The target was an RNA polymerase alpha subunit C-terminal domain-containing protein from Bacteroidales.

Target sequence: MKYSEIETSHGKEDTYRMELPAVCVPVLENIVKEMSTLIEDKNMQEIFYYLSLGHDMREVSEKTGITLRNLAYIYRKAANIVHFNWKSTMQWKKELQHAHIKCRNYESLLTIPQIITRQSPRNFILVVRDQDIPTKYVDLLTIPLEKLDICLRTLRSLRKNNIYLLEDLLRFIKLNGFDSLAKLPGMGIKSVEQLYEKLKEKKILESKETCGLFRYLFV

Starting minibinder sequence: FSDSKRSPKLILAPLIFIAVQSIEDQVENDDSLSEETREELRKLAKRLMPLFFETVDEAFEDAIEEAEQ

Predicted starting complex, target first:
């Protein structure tokens, strides 16, 4: 990245100013917006939002009527609030995702023929213990399929069949078999084979029948 | 606000918070890491917040000095 000097109508040249690539701005705005919701005071929330997006400190000071020294103090407080609560928020999001996967697993257990579970209480205990899903695998299972570099046509077809996350896809595969994907509306044999090669490339599947994540998904 | 230039010093806040969380997740969850590597990552995570606040303080002192000229 190259630094450039740009004179603006609002002030002197700043040799350390950098332009953000246009594609990064919406992502940064979304992240900072989410972080700012952790701040209850609306004025502090707004200060955190604009300063964290790199807006000019003097402009913020002028628009809020707050001196630069007080603005610095308020920003430090805001940053501390976000820092201490951001870790907790990410942990709560992971716990919610974990609980969602567990709920879907329990729903599957309730629909499995009760004869199997009644005849083998030991197997039920083992199944419940297998629902302790390491955080890194929760992160994998909750990946939206659009982030796996899947062909857009295939992605649209999966979405039409209510398959949005890697978890949804792997549950379908575990329950019905990989080749059953070709039976879904909009899914051709070529699309299914391309999907398989992509999942193998990403090391999600070892074969059409083998995936280390299947142990965490009950169907 | 316009699409004008943004100060890079305060844009660090969201990046630092994300980086700290990512480092802590790796230390907790990556069993392949040596204990030496885990300790270096813990040291890095512990240094990031003071570094951020030093950067914030510097950015505000620069802005205050410019306003007083």
């Amino acid at each position: 990245m190259k630094y450039s000097e740009i004179e603006t109508s609002h002030g002197k040249e700043d040799t350390y100013r950098m332009e953000l690539p246009a594609v990064c701005v919406p992502v940064l705005e979304n992240i900072v917006k989410e972080m700012s919701t952790l701040i209850e005071d609306k004025n502090m929330q707004e200060i955190f939002y604009y300063l964290s997006l790199g807006h000019d400190m003097r402009e913020v000071s002028e628009k809020t009527g707050i001196t630069l020294r007080n603005l610095a103090y308020i920003y430090r407080k805001a940053a501390n609030i976000v820092h201490f609560n951001w870790k907790s928020t990410m942990q709560w999001k992971k716990e919610l995702q974990h609980a969602h996967i567990k709920c879907r697993n329990y729903e599957s257990l309730l629909t499995i023929p009760q004869i199997i579970t009644r005849q083998s209480p030991r197997n039920f205990i083992l199944v419940v213990r297998d629902q302790d899903i390491p955080t890194k695998y929760v992160d994998l299972l909750t990946i939206p399929l659009e982030k796996l570099d899947i062909c857009l046509r295939t992605l649209r077809s999966l979405r039409k069949n209510n398959i949005y996350l890697l978890e949804d896809l792997l549950r379908f595969i575990k329950l019905n078999g990989f080749d059953s994907l070709a039976k879904l509306p909009g899914m051709g044999i070529k699309s299914v084979e391309q999907l398989y090669e992509k999942l193998k490339e990403k090391k999600i599947l070892e074969s059409k029948e083998t995936c280390g994540l299947f142990r965490y998904l009950f169907v | 606000f316009s699409d004008s230039k943004r100060s890079p010093k305060l844009i660090l806040a969201p990046l630092i918070f994300i980086a700290v969380q990512s480092i802590e997740d790796q230390v907790e969850n990556d069993d392949s890491l040596s204990e030496e590597t885990r300790e270096e990552l813990r040291k890095l995570a512990k240094r990031l917040m003071p570094l951020f606040f030093e950067t914030v303080d510097e950015a505000f002192e620069d802005a205050i000095e410019e306003a007083e000229q």

All structures and outcomes described here were predicted by computation, and none was measured.

## Variant 1: E68Q

Versus the starting design, E68Q was predicted to bind about equally well. The binder's E68, at the end of helix 2, had formed a salt bridge with the target's R69. The uncharged glutamine held no lasting contact, while the binder's P8 newly met the target's R17. The salt bridge appeared dispensable, as exposed ion pairs near helix ends often are. The starting design remained the current lead.

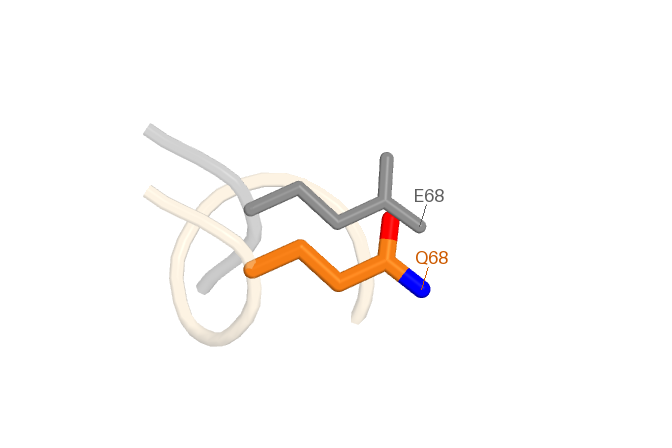
E68Q, with the old binder laid onto the new pose and no target residue near enough to draw; close-ups show old side chains in gray, new ones in orange and target residues in blue. In every panel, a dashed line is a polar contact in that particular model; a bond that most other predictions lack is treated as absent in the text.

## Variant 2: F1M + D57V

With F1M + D57V, predicted affinity for the target decreased. The binder's F1, in the N-terminal loop, had rested against the target's Y50, H55, E59 and K63, and D57, in helix 2, had paired with the target's R76. The variant could not be placed reliably on the target, so its contacts were unknown. Losing the aromatic ring, the negative charge or both may have been responsible. Neither mutation was kept.

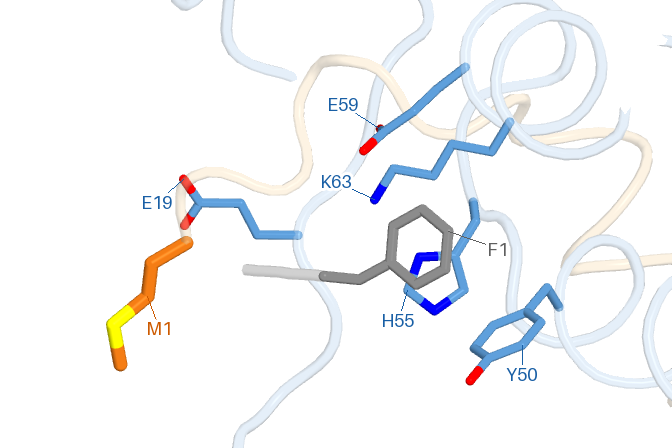
F1M, with the variant laid onto the earlier design's pose, near target residues E19, Y50, H55, E59 and K63.

## Variant 3: Q21L + D25E

Applied to this binder, Q21L + D25E was predicted to be highly beneficial for binding. In helix 1, Q21 had lain against the target's K87, and D25 had formed a salt bridge with its K94. The new L21 nestled among the target's M35, H83 and W86, with a backbone hydrogen bond to W86, while E25 reached the target's M90.

The pose shifted as well. The binder's E24 gained a hydrogen bond to the target's H83, and its P14 moved from the target's V32 to S52. The binder's L10 and I11 lost the target's Y75 and G54, respectively. Burying leucine among methionine and aromatic side chains was a plausible source of the gain, although the two mutations were not separated. This variant became the current lead.

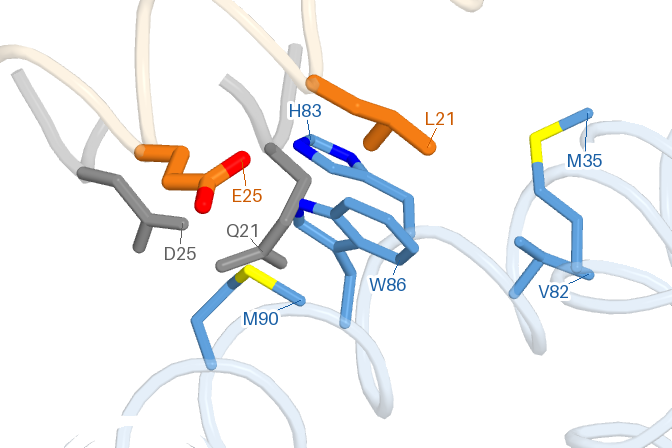
Q21L + D25E, with the old binder laid onto the new pose, beside target residues M35, V82, H83, W86 and M90.

## Variant 4: I11L + F60L

Compared with the current lead, I11L + F60L bound far worse in the prediction. At binder position 11, in helix 1, contact moved from the target's L20 to G54. In helix 2, F60 had sat against the target's M57, L71 and A72. Leucine kept M57 and A72 but exchanged L71 for L68 and R69, and the binder's A63 also met L68. The smaller side chain may have filled this hydrophobic patch less well, though I11L could have contributed. Both mutations were discarded.

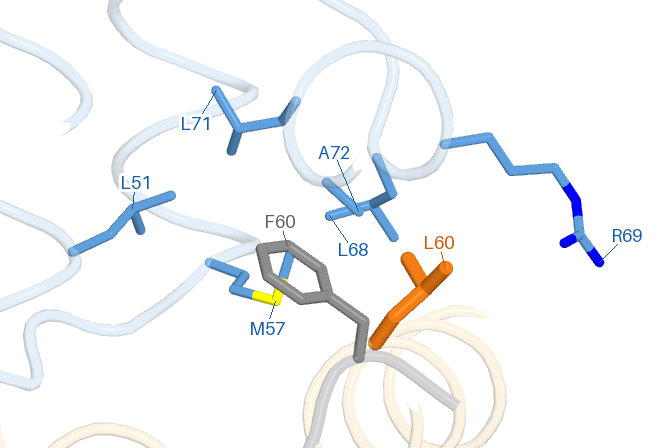
F60L among target residues L51, M57, L68, R69, L71 and A72.

## Variant 5: M49L

With M49L, expected affinity stayed about the same. The binder's M49, in helix 2, had leaned on the target's H83, which the shorter leucine only grazed. Meanwhile, the binder's F53 picked up the target's A79. Close contact from position 49 seemed to matter little, and the current lead was retained.

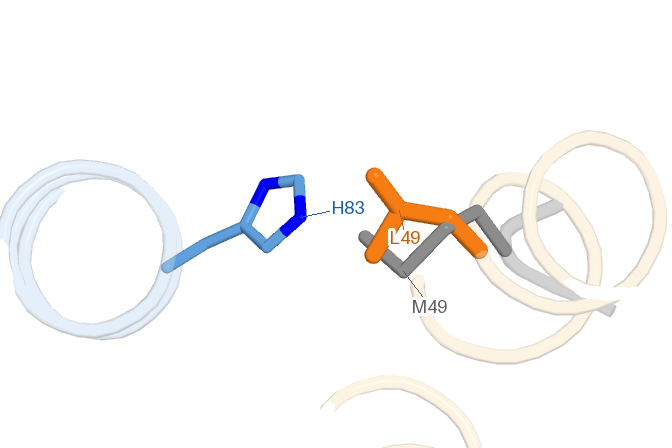
M49L beside the target's H83.

## Variant 6: L21A

L21A was predicted to be detrimental to binding. The binder's L21 had engaged the target's M35, H83 and W86, whereas alanine merely brushed W86 and M90 and lacked the backbone hydrogen bond. The binder's E24 also lost the target's H83, and its P14 lost the target's S52. New contacts from the binder's R6 and I11, around the target's L53 to H55, apparently did not compensate. This single mutation suggested that leucine's bulk both filled the site and helped seat helix 1. L21 stayed.

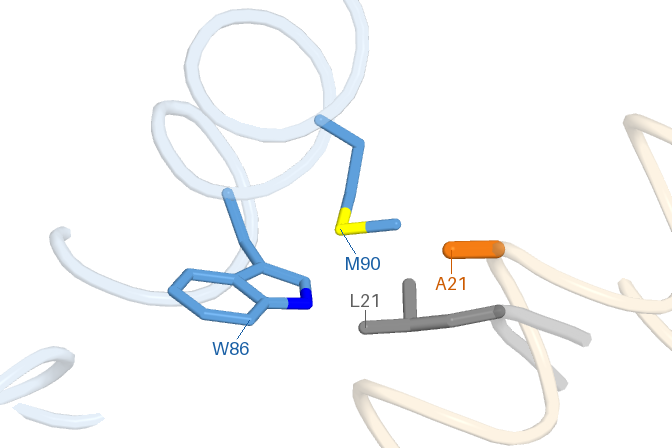
L21A, with the old binder laid onto the new pose, near target residues W86 and M90.

## Variant 7: E25L + F60V

Relative to the current lead, E25L + F60V was predicted to bind much more weakly. At binder position 25, leucine touched the target's M90 just as glutamate had. At position 60, valine retained the target's M57 and A72 but did not reach L71. The pose shifted, and the binder's L10 came away from the target's L51.

As in variant 4, a smaller residue at position 60 went with loss of L71 and a steep predicted decline. This pointed to the phenylalanine ring, although each variant carried a second mutation. The pair was not adopted.

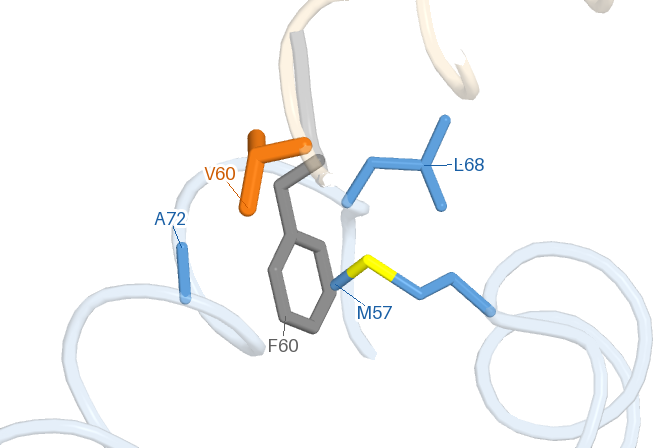
F60V, with the old binder laid onto the new pose, near target residues M57, L68 and A72.

## Variant 8: E28F

With E28F, computed affinity increased. The binder's E28, in helix 1, had made no persistent contact, but phenylalanine lay against the target's M90, Q91 and K94. An aromatic ring can cover methionine and the hydrocarbon portions of glutamine and lysine, so it probably extended the buried surface begun at L21. This variant became the current lead.

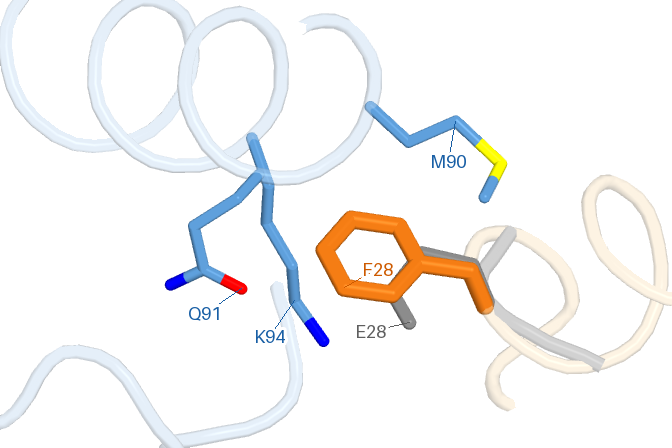
E28F, with the old binder laid onto the new pose, against target residues M90, Q91 and K94.

## Variant 9: I18A + E24K

Applied to the current lead, I18A + E24K was predicted to be severely detrimental. In helix 1, the binder's I18 had contacted the target's I31 and M35, and E24 had hydrogen-bonded to its H83. No dependable pose emerged for the variant. Alanine would have removed hydrophobic bulk, and lysine would have put a positive charge near the target's H83 and K87. Either could explain the decline, and neither was carried forward.

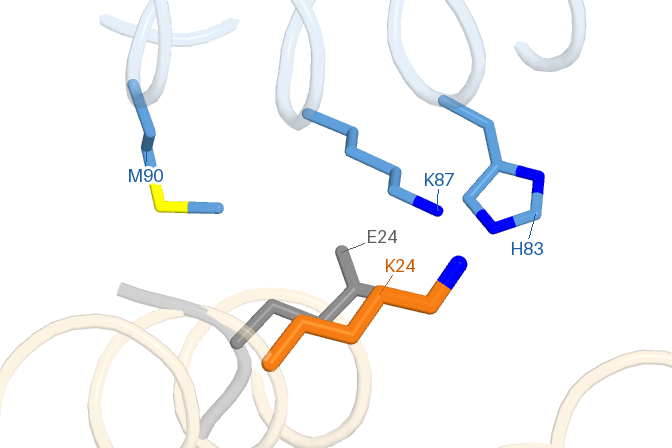
E24K near target residues H83, K87 and M90.

## Variant 10: E25A + F53Q

Versus the current lead, E25A + F53Q bound worse in the model. At binder position 25, alanine contacted the target's W86 in place of M90. In helix 2, F53 had covered the target's R76 and N80, which glutamine scarcely reached, although the binder's D57 gained packing against R76. Reduced nonpolar coverage at either position may have caused the loss. The current lead was unchanged.

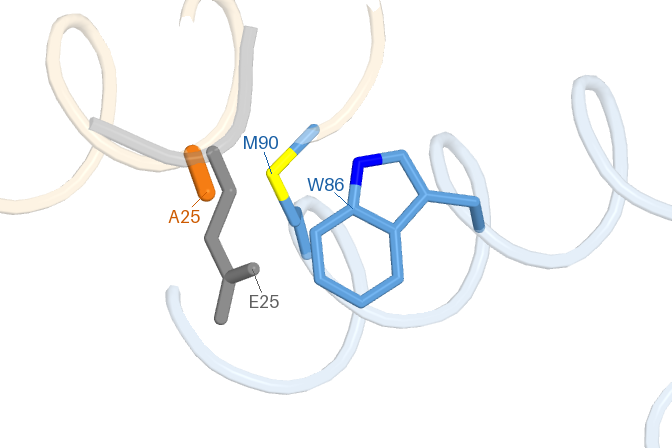
E25A near target residues W86 and M90.

## Variant 11: P14T

With P14T, predicted affinity rose. The binder's P14, in helix 1, had rested on the target's S52. Threonine preserved that contact and added a hydrogen bond to the S52 backbone. Proline cannot donate a hydrogen bond, whereas threonine offers both a hydroxyl and a backbone amide. The new bond was the likeliest explanation, perhaps aided by a more regular helix. This variant became the current lead.

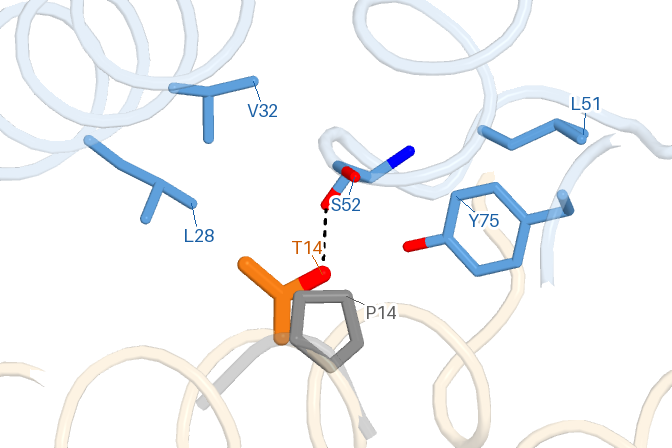
P14T among target residues L28, V32, L51, S52 and Y75.

## Variant 12: S22A

S22A was predicted to be neutral for binding. Neither serine nor alanine at this position in the binder's helix 1 maintained contact with the target, so the interface presumably had little to gain or lose. The mutation was not kept.

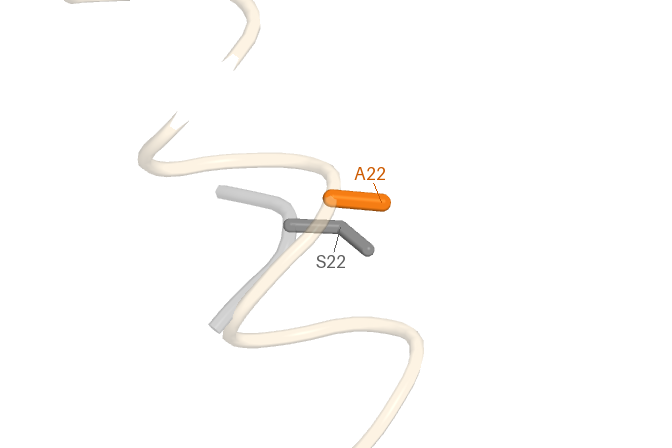
S22A, with no target residue near enough to draw.

## Variant 13: F17I

Against the current lead, F17I was expected to bind about as well. The binder's F17, in helix 1, had fitted against the target's M35, A79, V82 and H83, while isoleucine only skimmed M35 and A79. Elsewhere, the binder's V20 gained the target's H83, and its F60 gained the target's Y75. These adjustments may have offset the missing ring, but the contacts did not clearly explain the tolerance. F17 was retained.

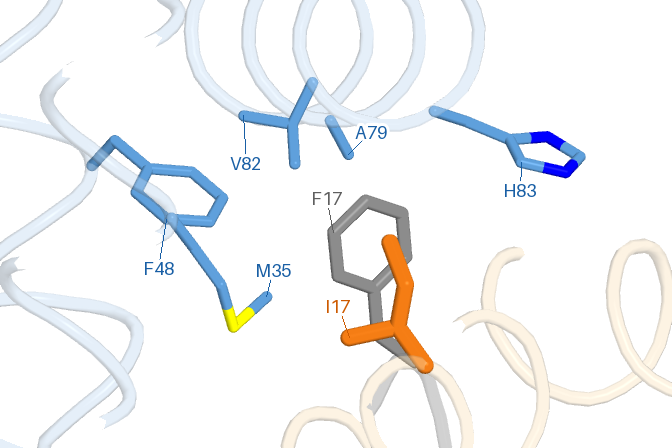
F17I among target residues M35, F48, A79, V82 and H83.

## Variant 14: F53M

With F53M, modelled affinity held roughly steady. Methionine at binder position 53 lay along the target's R76, as phenylalanine had. Given that the variant with glutamine there had fared worse, a sizeable nonpolar side chain may have mattered more than a ring, though that variant also carried E25A. The current lead stood.

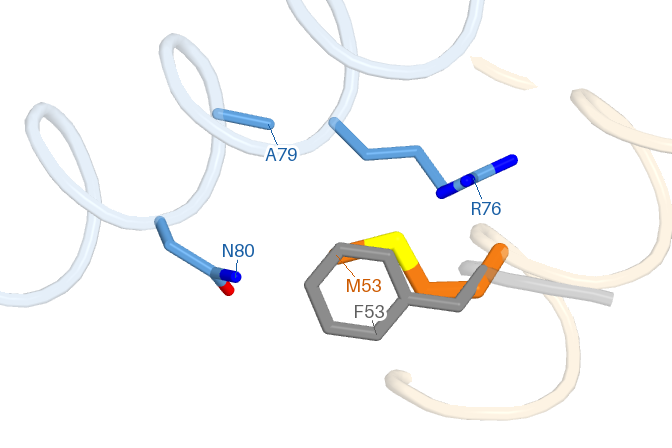
F53M beside target residues R76, A79 and N80.

## Variant 15: L10N + L21M

Applied to this binder, L10N + L21M was predicted to impair binding. In helix 1, L10 had sat against the target's L51 and M57, but asparagine made only glancing contact with them and with S52, G54 and H55. Methionine at binder position 21 kept the target's H83 and W86, including the backbone hydrogen bond, but lost M35.

The binder's loop gained contacts: R6 formed a salt bridge with the target's E29 and a hydrogen bond to its H55, and S7 settled against its G54. These apparently did not make up for poorer hydrophobic packing at one or both mutated positions. Both leucines stayed.

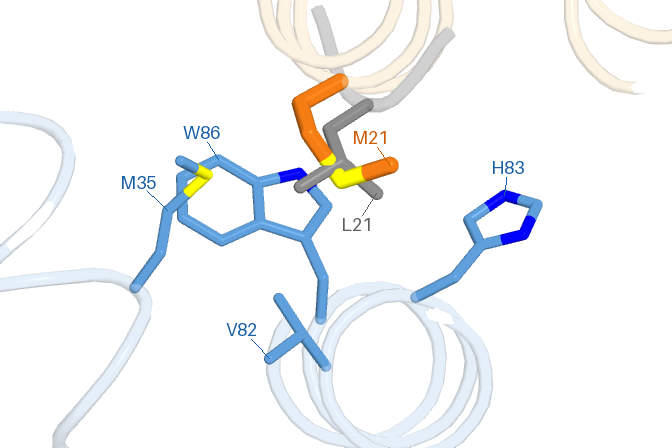
L21M among target residues M35, V82, H83 and W86.

## Variant 16: V20S

Versus the current lead, V20S was predicted to bind about equally well. The binder's V20, in helix 1, had only grazed the target's H83, and serine made no sustained contact. The binder's F17 gained the target's F48, while its L21 and E24 lost packing against the target's M35 and H83, respectively. Position 20 appeared peripheral, and the mutation was not adopted.

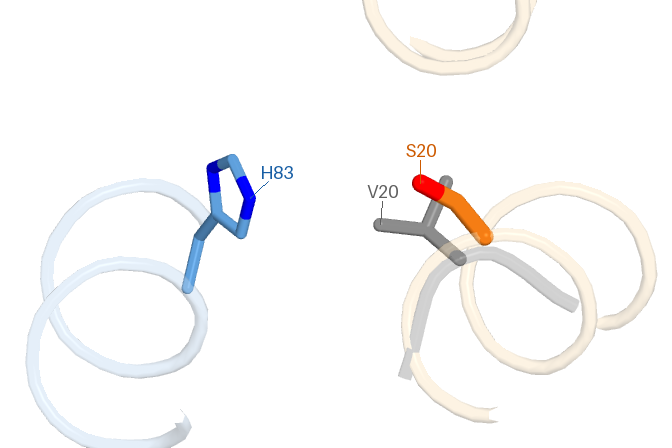
V20S near the target's H83.

## The final design

The best design overall was variant 11, which carried P14T + Q21L + D25E + E28F. It was predicted to bind far better than the starting design, with a confidently modelled interface.

Final sequence: FSDSKRSPKLILATLIFIAVLSIEEQVFNDDSLSEETREELRKLAKRLMPLFFETVDEAFEDAIEEAEQ

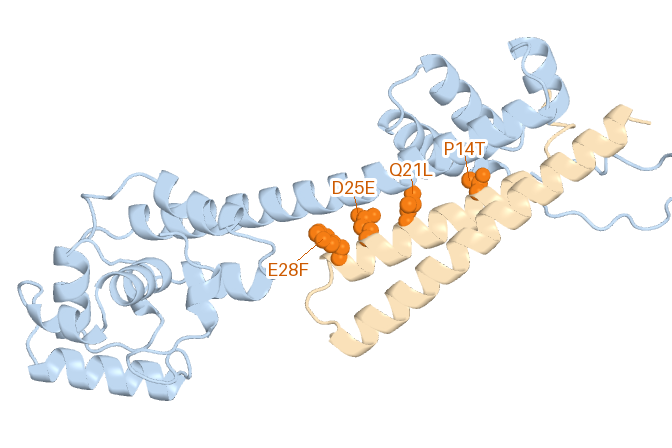
The final complex, with the target in pale blue, the binder in pale orange and side chains that differ from the start as orange spheres.

## What the predictions favored

The predictions favored bulky nonpolar side chains along the binder's helix 1: leucine at position 21 against the target's M35, H83 and W86, and phenylalanine at 28 over its M90, Q91 and K94. At position 14, they preferred threonine, hydrogen-bonded to the target's S52 backbone, over proline.

Paired mutations gave less certain support for keeping the binder's F60 against the target's M57, L71 and A72, its L10 against L51 and M57, and its I18 against I31 and M35. The same caution applied to the binder's F1, to its E24, E25 and D57, and to a large nonpolar residue at 53 beside the target's R76. Binder positions 17, 20, 22, 49 and 68 tolerated the substitutions tried without predicted benefit.

The changes to avoid were shrinking L21 and, more tentatively, shrinking F60 or I18, making position 10 polar, or reversing the charge at 24. Overall, the predictions favored well-filled hydrophobic patches and a hydrogen bond to the target's backbone over exposed salt bridges.